# Nanobody design against a barrier-to-autointegration factor-like protein

The target is a eumetazoan barrier-to-autointegration factor-like protein: MVKFQDSSSLLTDISEKGEDPSCIFLTLNHFSSDQHHQEMNSTSQKHENFVSEPMREKPVTELAGIGEVLGGKLKDKGFDYAYEVLAQFLKLKKDEEQFRKWLEDLVNANKKQSSDCYTCLKEWCIAHL

The starting nanobody, numbered sequentially along its chain: QVQLQESGGGLVQAGGSLRLSCAVSGITVSTAHMYWYRQAPGKQRELVAIIFSGGILFYADSAKGRFTISRDNTKNTVYLQMDNLKPEDTAVYYCNADIGRSRYWGQGTQVTVSS

A model of the two together, with the target as the first chain:
């Protein structure tokens, strides 16, 4: 439960979870759900593909939330392979706030991109570690 | 065909040390992500340490400061040096390789730490 490691950060994280519309999820209803569902389906497919296989030497662009632009920036920073991002995730003890801030600071990922990448690695670790 | 063979387990008193070996054939250890896991009776298997193909290391909190993962590419072998052993380290220790579409497991080696 990484949220107990920094209580002021937890309150901020709850607020940021609004990019993932969980806190207003049921009230945003069917319109938002349809657009959000399409975006989440595209990310969900990339997420599912990544989580279903061993890490191997997959390029960083196979991580959910990491497209060609962010992948290029990650490679410029010395992160060619998804396992190198996983190693950082593990060093940060799988902490959501620390990992997302690291990614946002490193390559200017937005809140959705960092959230998707975090969730992808978390679920991968549950399935394979 | 990929095969992993663990060795170096045994009975040791608390505070003692053991070095586990994982001899690998069929692949070059430097091209794989190599893992040590352990499983105590009645518990779920838990990750202990990783050496990634690129040489990056990771240790679980239970292992930090006491265990050291390493590899010797000339012997195609991965090691887990375990120091300051405690009774709660008693488990079967497994090595595991991640290369390609499959993960490969060894048979495991028993470590028993007496108080």
């Amino acid at each position: 439960m990484v949220k107990f490691q920094d209580s002021s950060s937890l309150l901020t994280d709850i607020s940021e979870k609004g990019e993932d519309p969980s806190c207003i999820f049921l009230t945003l209803n069917h319109f938002s759900s349809d657009q959000h569902h399409q975006e989440m389906n595209s990310t969900s497919q990339k997420h599912e593909n990544f989580v279903s296989e061993p890490m191997r030497e997959k390029p960083v662009t196979e991580l959910a939330g990491i497209g060609e632009v962010l992948g290029g920036k990650l490679k410029d920073k010395g992160f060619d392979y998804a396992y190198e991002v996983l190693a950082q995730f593990l060093k940060l003890k799988k902490d959501e706030e620390q990992f997302r801030k690291w990614l946002e600071d490193l390559v200017n990922a937005n809140k959705k991109q960092s959230s998707d990448c975090y969730t992808c690695l978390k679920e991968w670790c549950i399935a394979h570690l | 065909q990929v095969q992993l063979q663990e060795s170096g387990g045994g009975l040791v008193q608390a505070g003692g040390s053991l070095r586990l070996s994982c001899a690998v054939s069929g692949i070059t250890v430097s091209t794989a992500h190599m893992y040590w896991y352990r499983q105590a009776p009645g518990k779920q298997r838990e990750l202990v340490a990783i050496i990634f193909s690129g040489g990056i290391l990771f240790y679980a909190d239970s292992a930090k400061g006491r265990f050291t993962i390493s590899r010797d590419n000339t012997k195609n072998t991965v090691y887990l040096q375990m120091d300051n052993l405690k009774p709660e380290d008693t488990a079967v220790y497994y090595c595991n390789a991640d290369i390609g579409r499959s993960r490969y497991w060894g048979q495991g080696t028993q470590v028993t730490v007496s108080s």

All structures and effects described here are computed predictions, assessed at the binding interface, and none is measured.

Step 1. Two changes in the binder's CDR2, I to D at position 50 and F to E at position 52, make the design rank far worse than the start. F52 originally rests against target Y83, L86 and A87, while I50 grazes target L90. The variant has no reliable pose. Acids probably suit this hydrophobic helix face poorly, though the two effects cannot be separated.

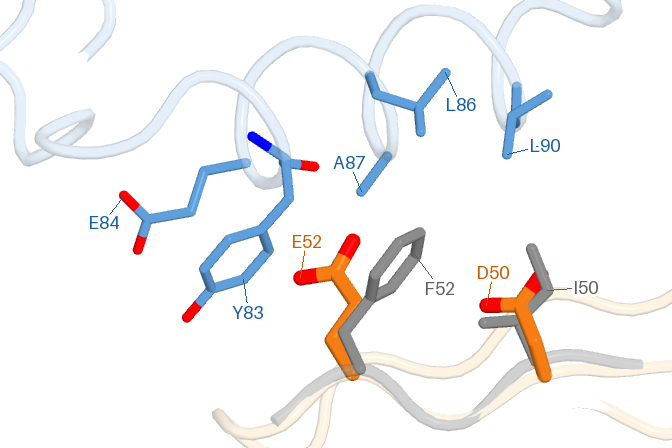
Positions 50 (I to D) and 52 (F to E) overlaid on the earlier pose near target Y83, L86, A87 and L90, with old side chains gray, new ones orange and target residues blue. Only one of the repeated predictions is pictured each time, with dashes for its possible hydrogen bonds; the text counts only contacts that most of the models share.

Step 2. With G to N at position 54, in CDR2, predicted affinity falls. The glycine backbone hydrogen-bonds to target Y83. Asparagine lies against Y83 and hydrogen-bonds to it and to target E84, so the contacts alone do not explain the decline.

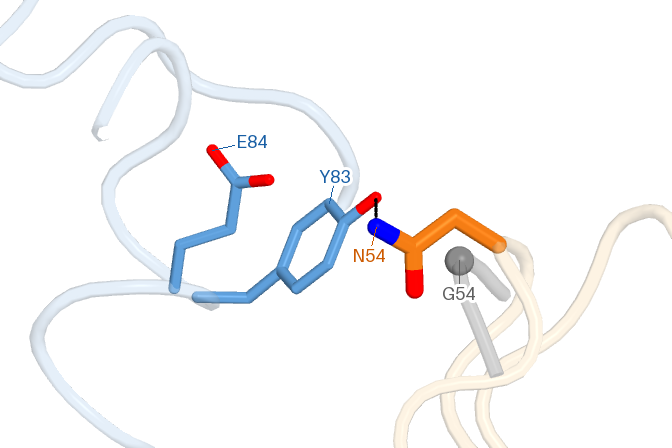
G to N at position 54, beside target Y83 and E84.

Step 3. Y to N at position 35, in CDR1, comes with F to H at position 52, and the modelled interface deteriorates sharply. Y35 covers target L129 in the starting design, and F52 covers the Y83 patch. Smaller, more polar replacements plausibly weaken both contacts, and the variant cannot be placed with confidence.

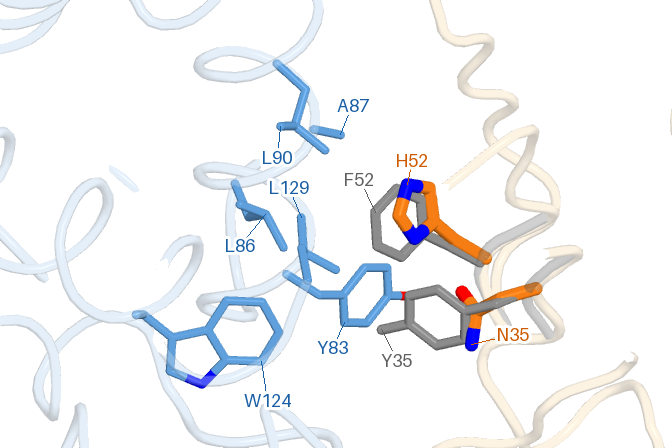
Positions 35 (Y to N) and 52 (F to H) overlaid on the earlier pose near target Y83, L86, A87 and L129.

Step 4. Changing only F to I at position 52 sends predicted affinity steeply down. No dependable pose remains. Isoleucine is also hydrophobic, which suggests that target Y83, L86 and A87 need the reach or flat shape of the phenyl ring.

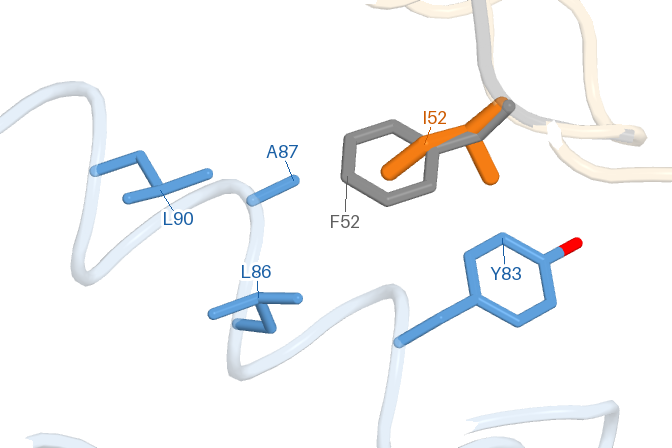
F to I at position 52, overlaid on the earlier pose near target Y83, L86 and A87.

Step 5. The design with D to S at position 98, in CDR3, ranks far worse. D98 hydrogen-bonds to the backbone of target M55 and R56. Serine is shorter and uncharged, so it may be unable to hold that loop, and the binder's placement becomes uncertain.

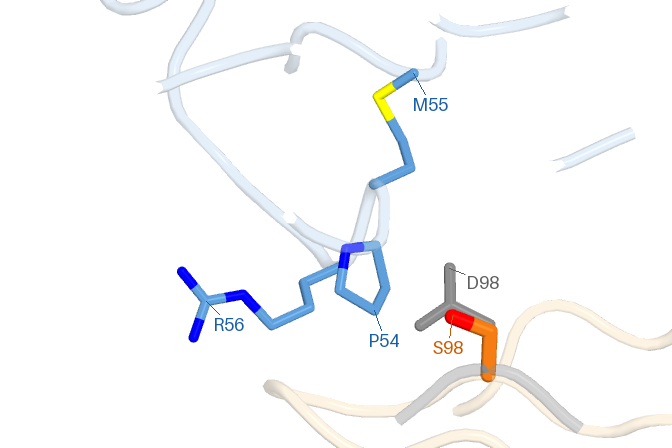
D to S at position 98, overlaid on the earlier pose near target P54, M55 and R56.

Step 6. When G to S at position 54 joins L to I at position 57, both in CDR2, the modelled interface deteriorates. Serine touches target Y83 but lacks glycine's backbone hydrogen bond, and I57 loses leucine's faint contact with target K91. Either loss could matter. The start remains the running best.

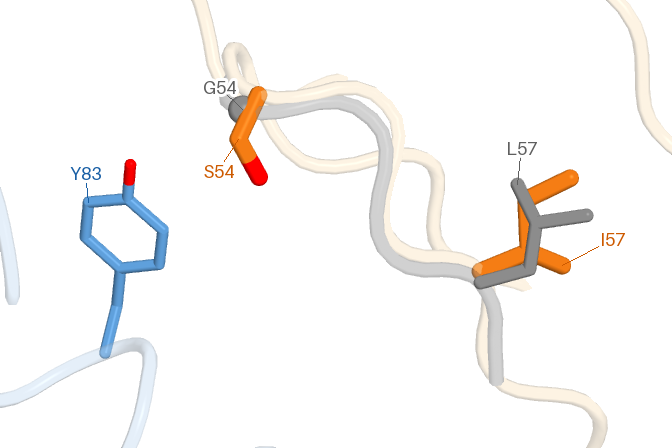
G to S at position 54 and L to I at position 57, with target Y83.

Step 7. S to M at position 53, in CDR2, raises predicted affinity and gives a new running best. Serine's hydrogen bond to target E57 gives way to methionine lying against both E57 and Y83. The long, flexible side chain probably buries enough surface to outweigh the lost bond.

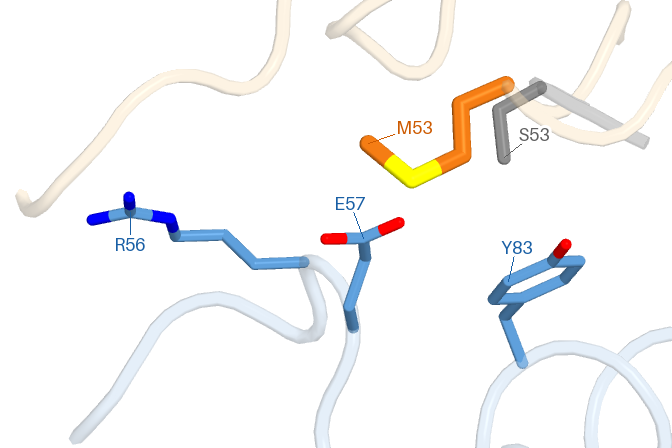
S to M at position 53, among target R56, E57 and Y83.

Step 8. Adding H to W at position 33, in CDR1, and D to I at position 98 makes the design rank far worse. In the running best, H33 hydrogen-bonds to the backbone of target R56 and contacts R56 and Y83, while D98 now only brushes target P54, M55 and W124. The variant finds no trustworthy pose. Tryptophan may crowd the site, or isoleucine may leave the loop backbone without a polar partner.

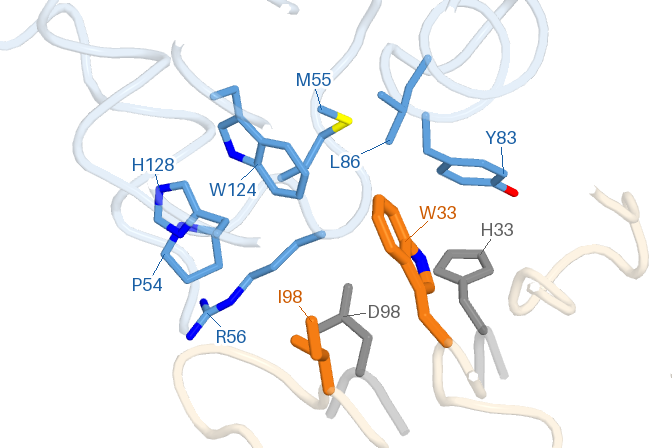
H to W at position 33 and D to I at position 98, near target P54, M55, R56 and Y83.

Step 9. Predicted affinity falls heavily with F to Y at position 52. A single added hydroxyl leaves the pose unresolved. The site formed by target Y83, L86 and A87 seems to have neither room nor a partner for it, consistent with a close fit to phenylalanine.

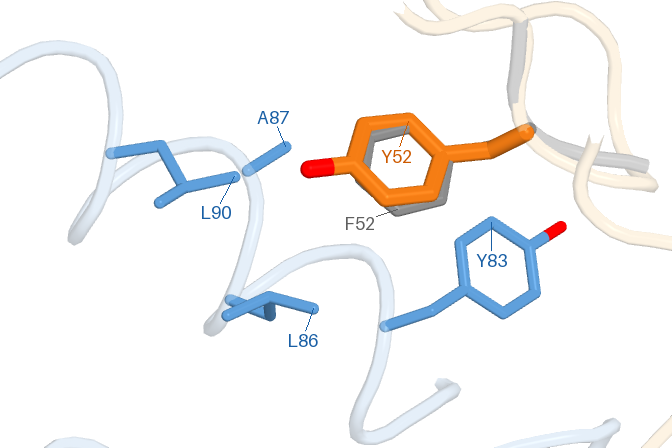
F to Y at position 52, overlaid on the earlier pose near target Y83, L86 and A87.

Step 10. R to W at position 101, in CDR3, leaves the ranking essentially unchanged. R101 has no stable target contact in the running best, whereas tryptophan settles against target E53 and P54. That added contact brings no clear benefit, and the change is not kept.

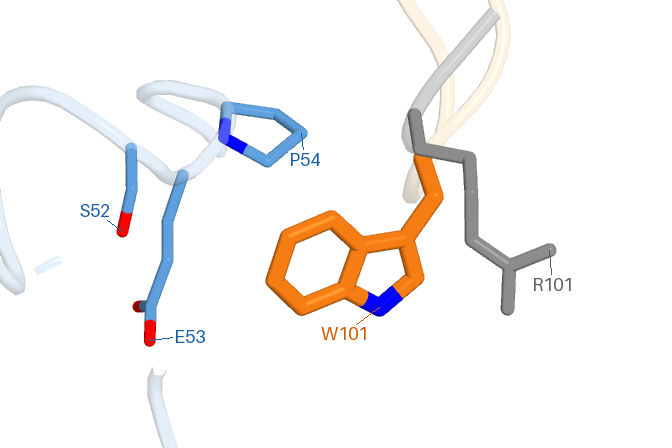
R to W at position 101 near target E53 and P54, with the old binder overlaid on the new pose.

Step 11. After I to M at position 56, in CDR2, the design ranks worse. Methionine retains isoleucine's contact with target E84 and reaches Y83 too, but the backbone hydrogen bond from binder G54 to Y83 disappears. The longer side chain may disturb the neighbouring turn.

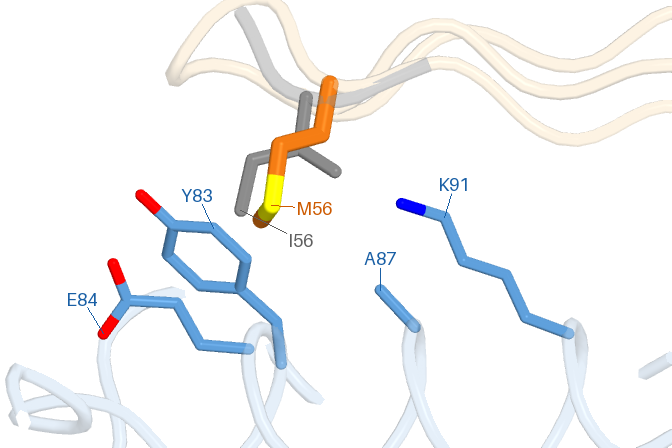
I to M at position 56, near target Y83 and E84.

Step 12. I to F at position 50 causes a large deterioration in the modelled interface. The ring presses against target L90, which isoleucine only skims. However, binder F52 loses target A87, and binder G54 loses its hydrogen bond to Y83. The extra bulk appears to displace more valuable CDR2 contacts.

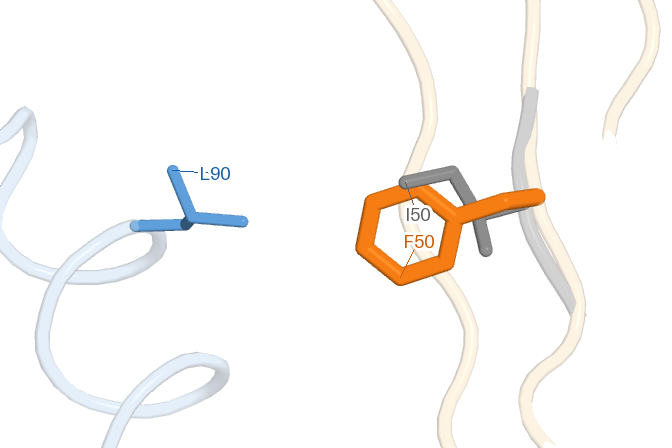
I to F at position 50 near target L90, with the old binder overlaid on the new pose.

Step 13. With F to I at position 58, in CDR2, and D to E at position 98, the modelled interface improves, and both changes enter the running best. F58 contacts target L90, whereas I58 fits against A87, L90 and K91. E98 lies against target P54 and M55 and restores the backbone hydrogen bonds to M55 and R56, plausibly through its longer reach. Binder I56 also gains target A87, and binder R101 forms a salt bridge with target E53 while approaching the like-charged R56. Neither change can be credited alone.

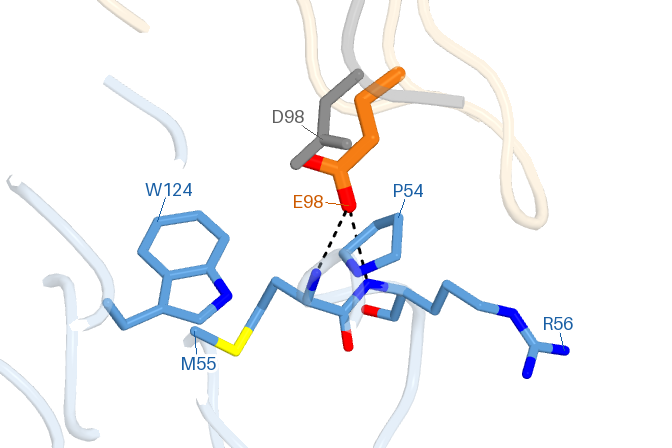
D to E at position 98, near target P54, M55, R56 and W124.

Step 14. R to W at position 101 is tried on this new background, where predicted affinity rises and the change is kept. The pose shifts, and tryptophan lies against target E53, P54 and R56. Broader packing and relief from repulsion by R56 probably outweigh the lost salt bridge. Neither that repulsion nor tryptophan's contact with R56 appears in step 10, which may explain the different outcome.

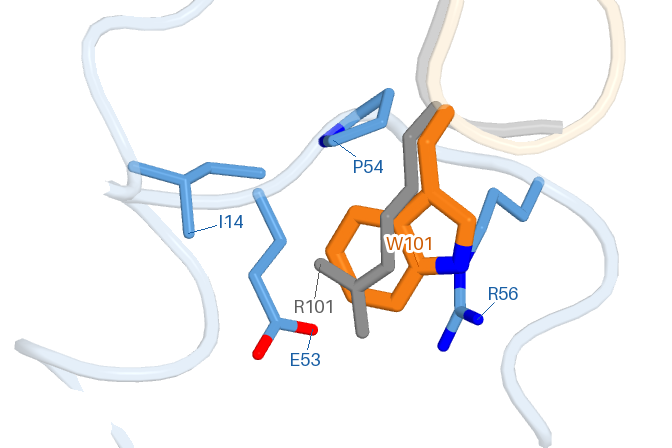
R to W at position 101 near target E53, P54 and R56, with the old binder overlaid on the new pose.

Step 15. G to L at position 54 together with I to L at position 58 ranks far worse. The running best has G54 hydrogen-bonded to target Y83 and I58 against target A87, L90 and K91, but the variant has no credible pose. Either change could be responsible, although trouble at 54 would fit steps 2 and 6 if this turn needs glycine's flexibility.

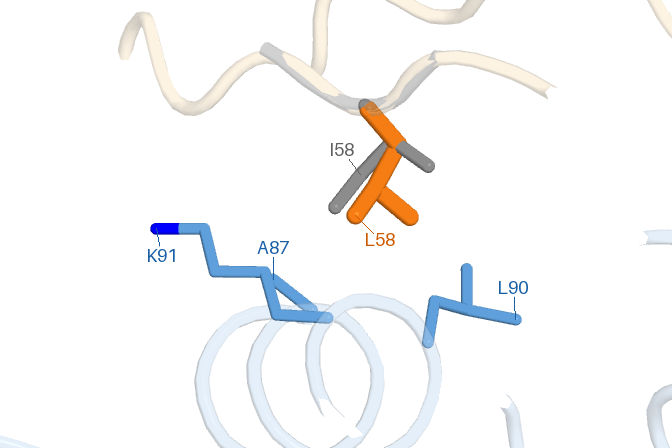
I to L at position 58, overlaid on the earlier pose near target A87, L90 and K91.

The best design overall comes from step 14. It carries M53, I58, E98 and W101, ranks far better than the start and has a confidently predicted interface.

Its sequence is: QVQLQESGGGLVQAGGSLRLSCAVSGITVSTAHMYWYRQAPGKQRELVAIIFMGGILIYADSAKGRFTISRDNTKNTVYLQMDNLKPEDTAVYYCNAEIGWSRYWGQGTQVTVSS

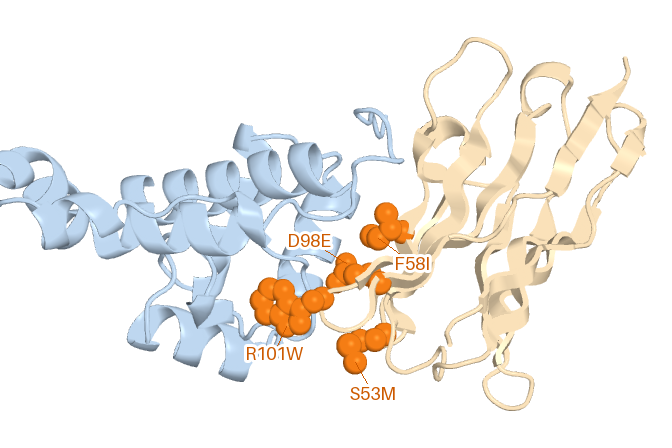
The final complex, with the target pale blue, the binder pale orange and side chains that differ from the start as orange spheres.

The predictions favor close hydrophobic packing on the target helix from Y83 to K91. Binder F52 is central, and even isoleucine or tyrosine fails to replace it. Around it belong a flexible M53 spanning target E57 and Y83, G54 with its backbone bond to Y83, and branched isoleucines at 50, 56 and 58.

On the target loop from E53 to R56, the predictions favor backbone hydrogen bonds from binder H33 and a long acid at 98, with a broad aromatic at 101 once I58 and E98 are present. At the edges, binder Y35 covers target L129, binder R103 hydrogen-bonds to the backbone of target H128, and binder D61 forms a salt bridge with target K93, though no step tests these individually.

The predictions argue against polar groups at 52, side chains at 54, a short neutral residue at 98, and bulk at 50 or extra length at 56 that gains a local contact while disturbing the rest of CDR2.